# Designing a minibinder for a Bacillota Nudix hydrolase domain-containing protein

Target sequence: MDITYTAGQEKFNYRVCAVMISGNKILAMHDERSPYFYLPGGRVKMGETAECAVIREVEEELGVTPKIVRPLWLNQGFFTEDVDGLNYHELCIYFLTDISETGLHDKGERFTVNEGKHVHIFEWLPFERLRDEYFYPVFLKESIFDLPRHFELRTENELTDRSFRNVQ

Starting binder sequence: SKRKRRFKKLVRKYLRKFRRKVGKKVKKLEKKVEKLIKKLDEDEDDNDELYVLIQVALRDFSHEKGLGKEIIEFLKERKKEQ

Modelled complex:
Amino acid sequence: MDITYTAGQEKFNYRVCAVMISGNKILAMHDERSPYFYLPGGRVKMGETAECAVIREVEEELGVTPKIVRPLWLNQGFFTEDVDGLNYHELCIYFLTDISETGLHDKGERFTVNEGKHVHIFEWLPFERLRDEYFYPVFLKESIFDLPRHFELRTENELTDRSFRNVQ
Amino acid sequence: SKRKRRFKKLVRKYLRKFRRKVGKKVKKLEKKVEKLIKKLDEDEDDNDELYVLIQVALRDFSHEKGLGKEIIEFLKERKKEQ
């Protein structure tokens, strides 16, 4: 059972994402429903750790078993989704994830994975290309050039009067 | 279908924007995309594959010709239509 719930006009999500790097490129995906580039990942399930969740999501999406190098960020996202009008509170843990021993690189710079009738496109994107793409998370367009050495807490608040003005 | 009509209209809108920006250099892309649109019209199951192939064609062309702003606008508008 995914760790997500809706309460009135607000929705909570707990997600993980895999940051997979080869040289100066990052692995990203897109599909019909998500025309933007985004990272492999998904919601954490009840009773599983974030580490287990990101391994499971990579296995489900890419068919390979990754190794976790380290956590990079916990991002606290606050945004309104136009499709449902709900105010999202989203926690997402980003893991630097090693797939170098998996043979995934042999699939080329762009490859597909089918999920029933849905087609998922994976591409290795040069870091500098991210600024010219419709890409999430937006902060990664800059942060990919200088990954943190230690796990960092981040906040992305699109609901401007709730977080970045808080002097604590 | 409504899905196909909206998508084709949007694709053709952005092919016109690309043509305004780079002129006749867009002709090869236009030919490729129109062939894919013909296949899309013939696809009774309305599978995602042809939509994604057309989006990839536009995206690849945009990076080749420096149309990053235009492709981002296309994809954002595409998301809103869904």
């Amino acid at each position: 059972m995914d760790i997500t719930y809706t309460a009135g006009q607000e929705k909570f999500n707990y997600r993980v994402c895999a940051v997979m790097i080869s040289g100066n490129k990052i692995l990203a995906m897109h599909d019909e429903r998500s025309p933007y580039f985004y990272l492999p990942g998904g919601r954490v399930k009840m009773g599983e750790t974030a580490e287990c969740a990101v391994i499971r999501e990579v296995e489900e999406e890419l068919g390979v078993t990754p190794k976790i190098v380290r956590p990079l960020w916990l991002n606290q996202g606050f945004f309104t989704e136009d499709v449902d009008g709900l105010n999202y509170h989203e926690l997402c843990i980003y893991f630097l994830t090693d797939i170098s021993e998996t043979g995934l690189h042999d699939k080329g710079e762009r490859f597909t994975v089918n999920e029933g009738k849905h087609v998922h496109i994976f591409e290795w994107l040069p870091f500098e290309r991210l600024r010219d793409e419709y890409f999430y998370p937006v902060f990664l367009k800059e942060s990919i050039f200088d990954l943190p050495r230690h796990f960092e807490l981040r906040t992305e608040n699109e609901l401007t009067d709730r977080s970045f003005r808080n002097v604590q | 279908s409504k899905r196909k009509r909206r998508f084709k209209k949007l694709v053709r809108k952005y092919l016109r924007k690309f043509r305004r920006k780079v002129g006749k250099k867009v002709k090869k892309l236009e030919k490729k995309v129109e062939k894919l649109i013909k296949k899309l019209d013939e696809d009774e199951d309305d599978n995602d594959e042809l939509y994604v192939l057309i989006q990839v064609a536009l995206r690849d062309f945009s990076h080749e010709k420096g149309l990053g702003k235009e492709i981002i606008e296309f994809l954002k508008e595409r998301k809103k239509e869904q």

All structures and binding outcomes here were computed by prediction, and none was measured in an assay.

## The faces of binder helices 3 and 4

The first step combined V56W and I72K, and predicted binding fell sharply. Binder V56 had only grazed target H30 and R110, while I72 had packed against target D132 and E133. The variant had no reliable docked position. Tryptophan may have been too bulky, or lysine a poor replacement for a branched hydrophobic side chain.

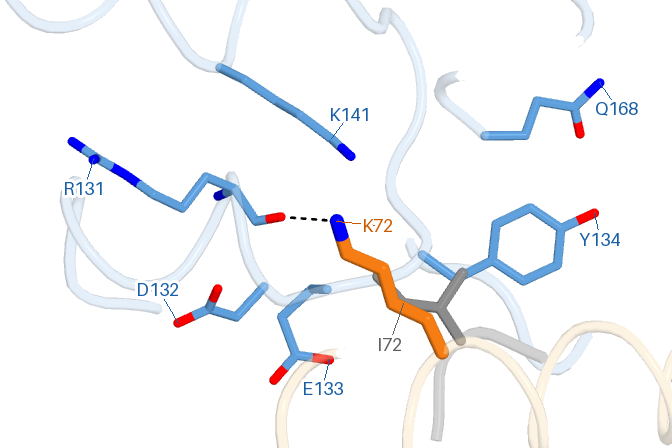
I72K near target D132, E133 and Y134, with the old side chain in gray, the new one in orange and target residues in blue. The close-ups each come from a single predicted structure, whose polar contacts are dashed; some don't hold up in repeat predictions, and the text doesn't count them.

With N47M and I72K, the modelled interaction lost much strength against the parent sequence, still the starting design. Binder loop residue N47 had barely reached target K117, yet the complex again could not be placed with confidence. Suspicion fell on the shared I72K, even though its positive charge might have seemed suited to acidic neighbors.

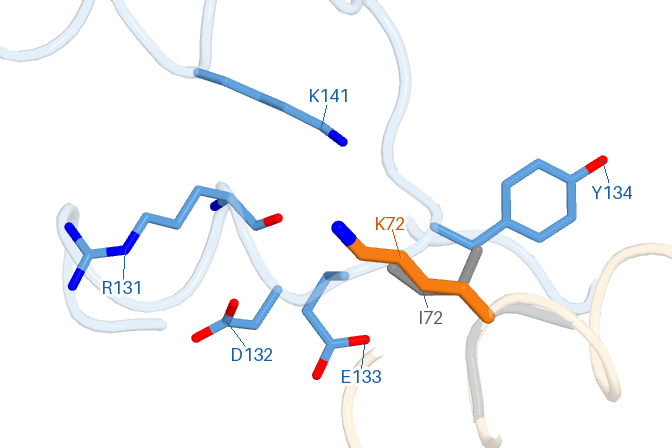
I72K overlaid on the parent's pose, near target D132, E133 and Y134.

## The rim at target P35 and Y36

In silico, Y51H with K79Y lowered affinity. Histidine 51 gave up the tyrosine's packing on target E32. In helix 4, Y79 still lay against target P35 and Y36, but traded the lysine's hydrogen bond to the target R33 backbone for one to target E81. Binder R3 also lost its salt bridge to E32, and binder D48 and H63 lost hydrogen bonds, so the new bond probably could not offset the losses.

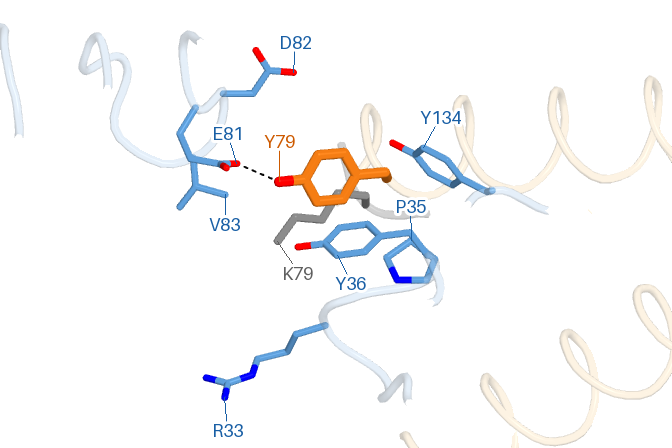
K79Y among target R33, P35, Y36 and E81.

V56S with K79Y was likely a large setback. In helix 3, S56 only brushed target H30, R110 and I121. Y79 again bonded to target E81 and now also reached V83, while binder H63 lost contact with target E133. Added contacts at position 79 were evidently no guarantee of a better prediction, although the smaller, polar S56 may have shared the blame.

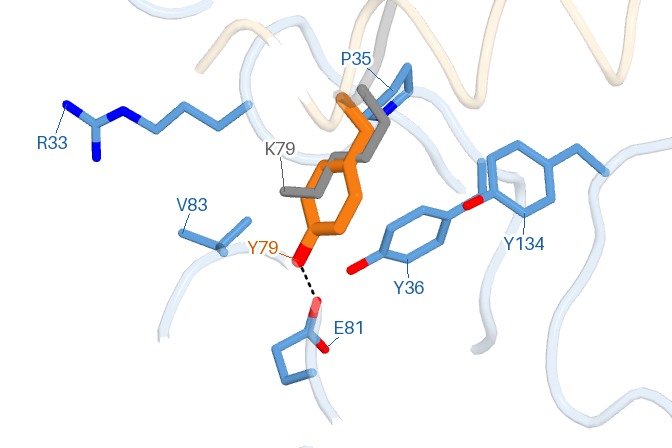
K79Y near target P35, Y36, E81 and V83.

## Around target D132, E133 and Y134

H63R and L75M gave what was likely a poorer binder than the parent sequence. H63, in helix 3, had hydrogen-bonded to target R129 and E133. Arginine formed salt bridges with target E123 and E133 but brought its charge close to target R110 and R129, a repulsion that may have outweighed them. M75 kept the leucine's contact with target Y134 and added P35, while binder K79 lost its bond to the target backbone.

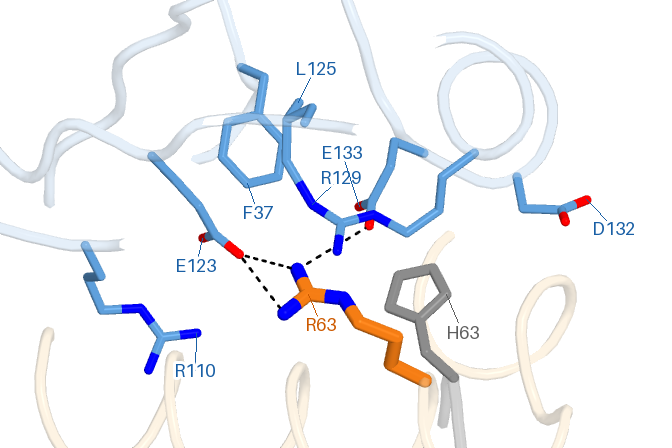
H63R among target R110, E123, R129 and E133.

Against the parent sequence, the combination of E49Q, I72N and L75M lost heavily on predicted binding. The original side chains had rested on target V119, on D132 and E133, and on Y134, respectively. No dependable complex emerged. A polar asparagine at position 72 was a plausible cause, though it was not tested alone.

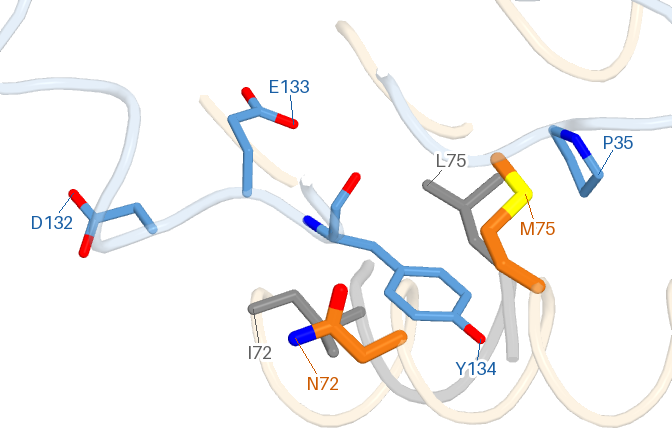
I72N and L75M near target P35, D132, E133 and Y134.

When D48M, I72M and K76Q were introduced, predicted binding dropped steeply, and the binder found no convincing position. Methionine could not reproduce the hydrogen bond from binder D48 to target H118, and binder K76 had packed on target Y134. M72 remained hydrophobic but lacked isoleucine's branched shape. Any of these changes could have mattered.

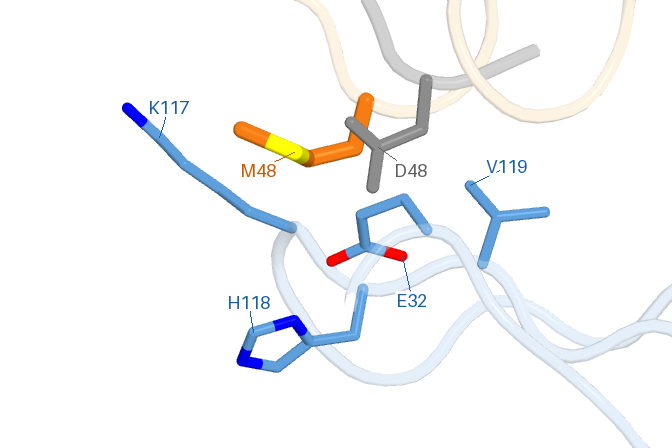
D48M near target E32, K117, H118 and V119.

The variant carrying V56T and G68S gained modelled binding strength and became the parent sequence. Threonine kept valine's shape and lightly touched target H30, R110 and I121, where its hydroxyl may have suited the partly polar surroundings. In helix 4, S68 packed against target D132, which glycine had scarcely reached. Binder R59 gained packing on target E133 as H63 lost its hold there, suggesting that the H63 hydrogen bond to E133 was dispensable.

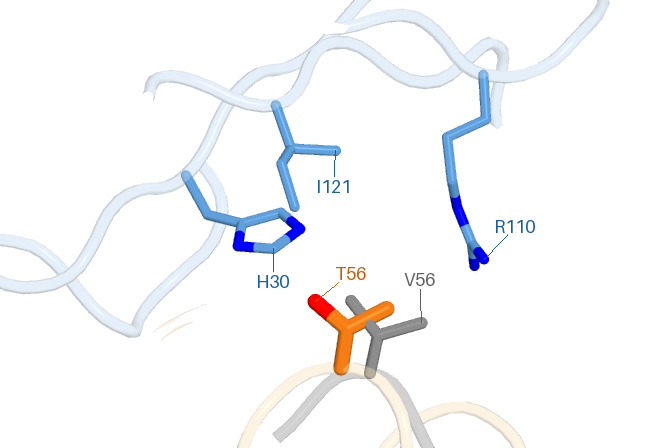
V56T beside target H30, R110 and I121.

In silico, L75F, K76L and K80S together greatly lowered affinity. F75 still lay on target P35 and Y134, L76 still met Y134, and S80 gave up a faint contact with target D82. Farther away, binder V52 lost its packing on target D31 and E32. The larger ring at position 75 may have shifted the binder, but the local contacts offered little explanation.

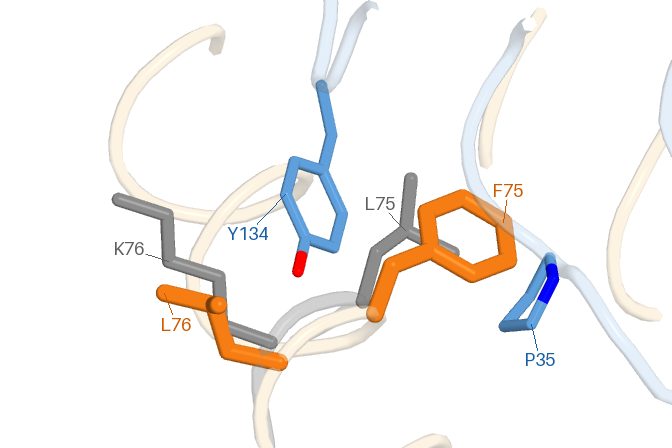
L75F and K76L beside target P35 and Y134.

I72Y with L75F was likely a severe setback. In the parent sequence, I72 now packed on target E133 and Y134. Tyrosine kept the Y134 contact and hydrogen-bonded to target Q168, but no longer packed on E133. F75 retained the leucine's partners, while binder K79 slipped off target P35. This patch seemed to accommodate aliphatic side chains more readily than rings.

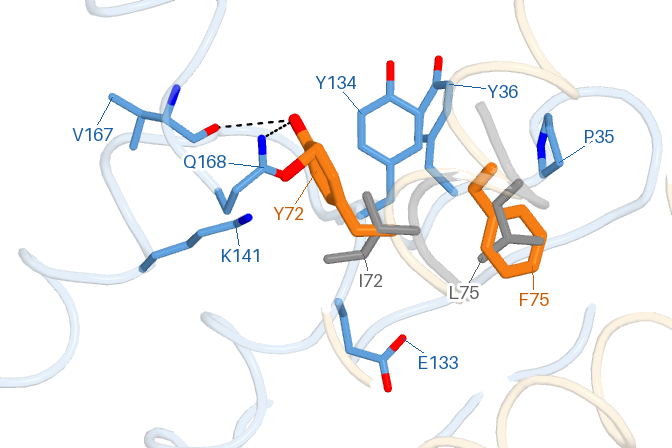
I72Y and L75F near target P35, E133, Y134 and Q168.

## The edge at target K117 and V119

K25E, E49L and I71S produced what was likely a better binder, and all were carried forward. At the start of helix 3, L49 packed on target V119 as glutamate had, now matching a hydrophobic side chain with a hydrophobic partner. Position 25, in helix 2, had no lasting target contact before or after, and S71 gave up a marginal one with target D132. The leucine offered the simplest explanation, although its effect was not isolated.

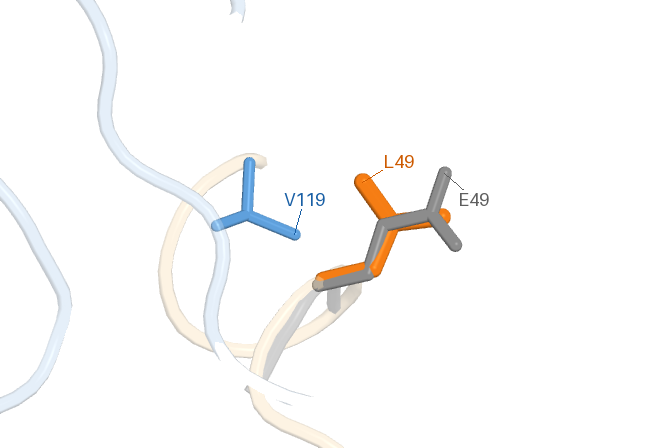
E49L beside target V119.

Against this new parent sequence, N47Y with S68R likely lost on binding. Y47 packed on target K117, as asparagine had by then. R68 kept the contact with target D132 and added a salt bridge, while binder Q82 lost a hydrogen bond to target E32. The contacts did not clearly explain the decline, though an exposed salt bridge often repays little of the cost of immobilizing a long side chain.

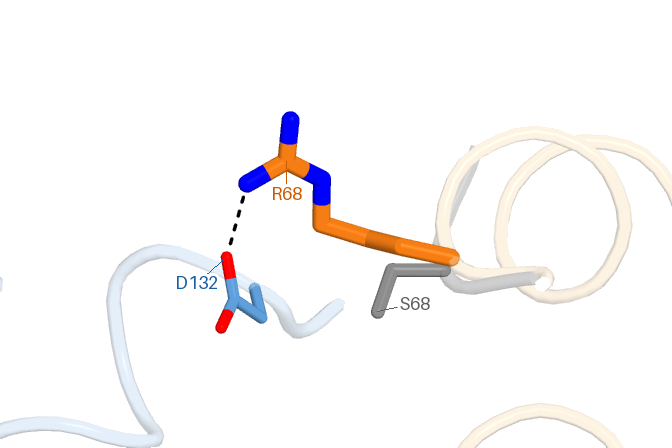
S68R beside target D132.

## Target E32 and the surface around P35

With R3H and R78K, predicted binding stayed about level, and the parent sequence was kept. In helix 1, H3 replaced the arginine's salt bridge to target E32 with a hydrogen bond. In helix 4, K78 preserved both a salt bridge to E32 and packing on target P35, and added a bond to the E32 backbone. Binder Q82 moved its hydrogen bonding from E32 to the target R33 backbone. E32 apparently accepted different donors, at least with a positive charge still nearby.

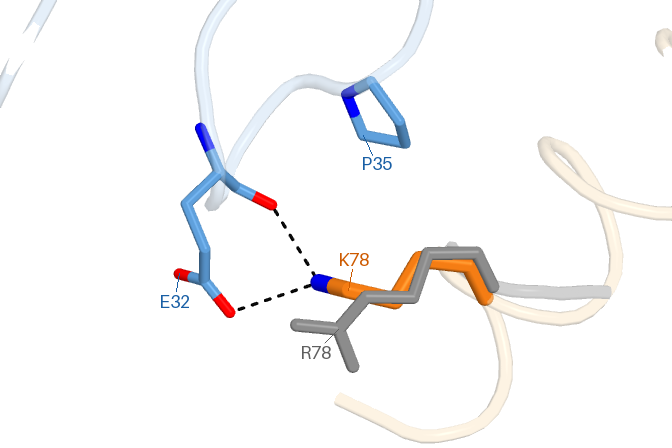
R78K beside target E32 and P35.

The variant with R3M, R59T and R78Y lost a great deal of modelled binding strength and had no trustworthy docked arrangement. It removed the arginines that paired with target E32, along with R59 in helix 3. That residue had hydrogen-bonded to target H30 and the P35 backbone, packed on H30 and F37, and formed a salt bridge with E133. Threonine was presumably too short to span this site, but the losses at E32 could also have been responsible.

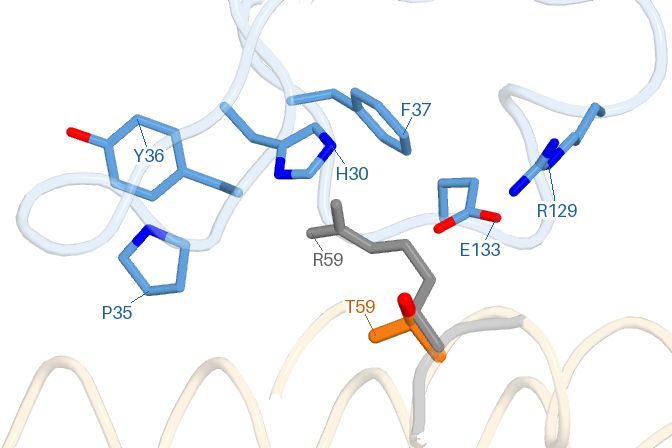
R59T overlaid on the parent's pose, near target H30, P35, F37 and E133.

In silico, H63E with K79W reduced affinity sharply. Binder H63 had packed on target R129, and K79 on target P35 and Y36, but the variant could not be docked reliably. Glutamate might have complemented R129, yet it also risked repulsion from the acidic target residues nearby. Tryptophan, like tyrosine earlier, may have fitted the rim less well than a flexible lysine.

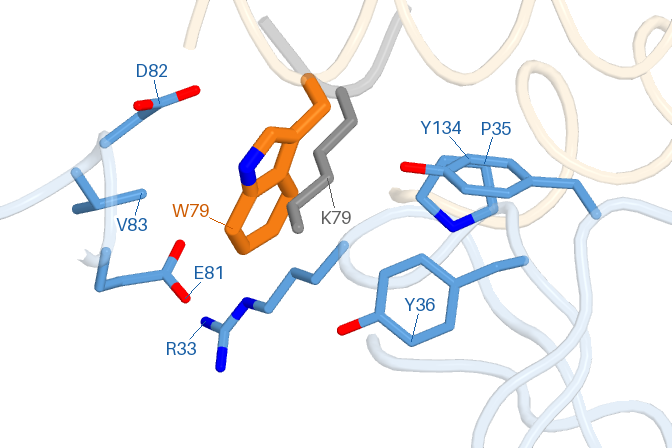
K79W overlaid on the parent's pose, near target R33, P35 and Y36.

## The interface margins and target R110

S62A with E81Q was likely an improvement, and this variant became the parent sequence. Neither binder position touched the target consistently, before or after. The only contact change brought binder D60 near the like-charged target E123, which did not explain a gain. Alanine may have stabilized helix 3, or removing a negative charge from helix 4 may have helped indirectly.

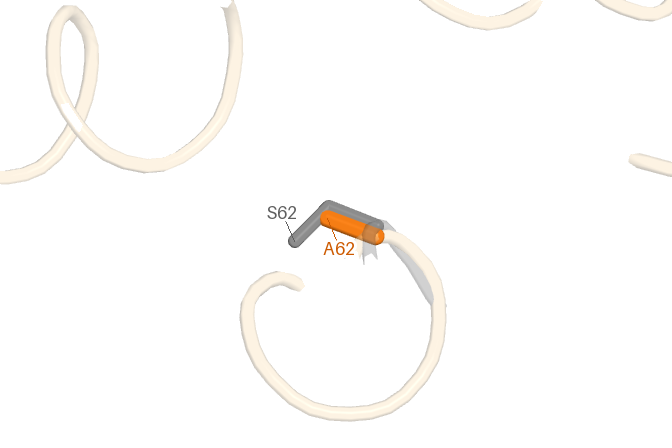
S62A, with no target residue close enough to be drawn.

S68D and I72V gave a binder predicted to be on par with the parent sequence, and were not adopted. D68 still packed on target D132, despite placing its negative charge near D132 and E133. V72 retained isoleucine's contacts with target E133 and Y134. Valine was the only replacement at position 72 to appear in a variant without a large predicted loss, consistent with a preference for a compact, branched hydrophobic residue.

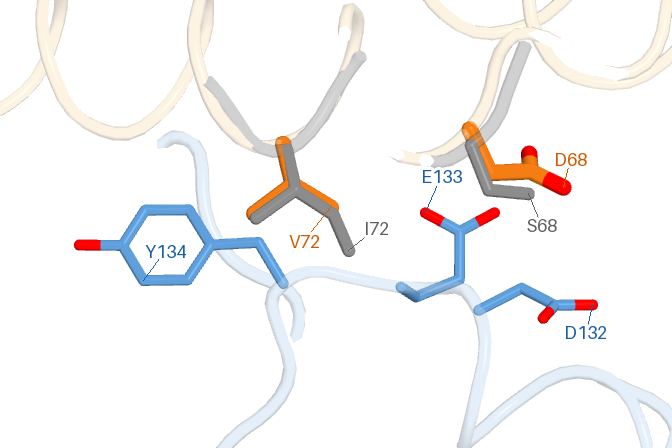
I72V and S68D near target D132, E133 and Y134.

Against the parent sequence, D45L with D60S likely lost on binding by a wide margin, leaving no credible pose. Binder loop residue D45 had made no persistent target contact, whereas D60 in helix 3 had formed a salt bridge with target R110. Losing that bridge was the more direct explanation, although leucine could also have disturbed the loop.

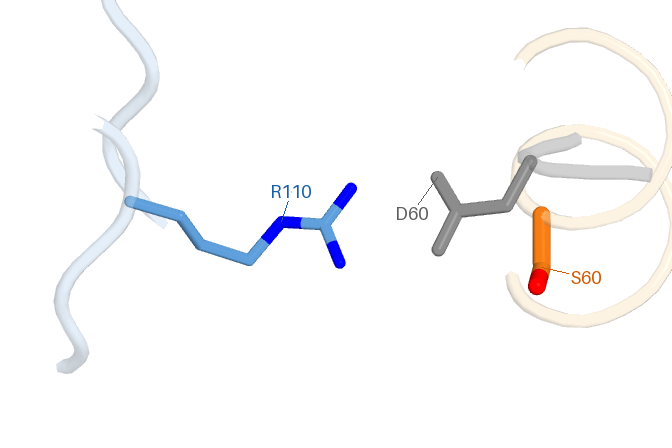
D60S overlaid on the parent's pose, beside target R110.

## What the target favors

The best design carried K25E, E49L, V56T, S62A, G68S, I71S and E81Q. It had a confidently modelled interface and was predicted to bind far better than the starting design.

Final binder sequence: SKRKRRFKKLVRKYLRKFRRKVGKEVKKLEKKVEKLIKKLDEDEDDNDLLYVLIQTALRDFAHEKGLSKESIEFLKERKKQQ

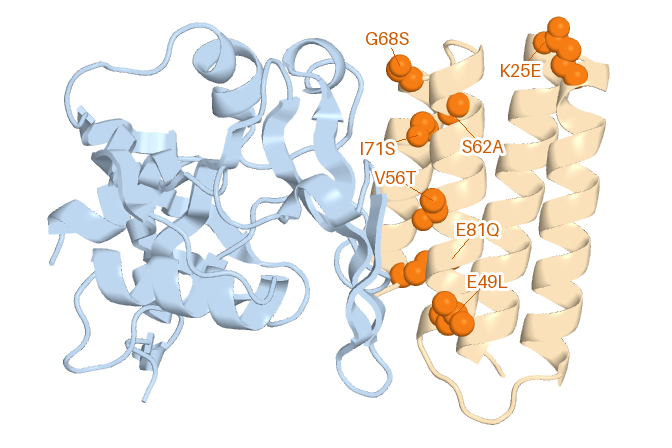
The final complex, with the target in pale blue, the binder in pale orange and side chains that differ from the start as orange spheres.

Because substitutions always came in groups, preferences at individual positions remain inferences. Along binder helix 3, the predictions favored keeping D48 as a hydrogen-bond partner for target H118, leucine at 49 against target V119, and Y51 and V52 against target E32. They also favored a small, branched residue at 56, the long R59 reaching target H30, P35, F37 and E133, an acidic D60 facing target R110, and histidine at 63 beside target R129.

Along helix 4, they favored serine at 68 beside target D132, isoleucine or valine at 72, L75 and K76 against target Y134, and lysine at 79 over target P35 and Y36. Target E32 was best served by a positive residue at binder position 78 and a hydrogen-bond donor at 3.

The predictions argued against aromatic rings at binder positions 56, 72, 75 and 79, polar or unbranched side chains at 72, arginine or glutamate at 63, and shortening R59 or D60. Overall, they favored modest changes that preserved the existing charge pairs and close packing over larger side chains that added new contacts.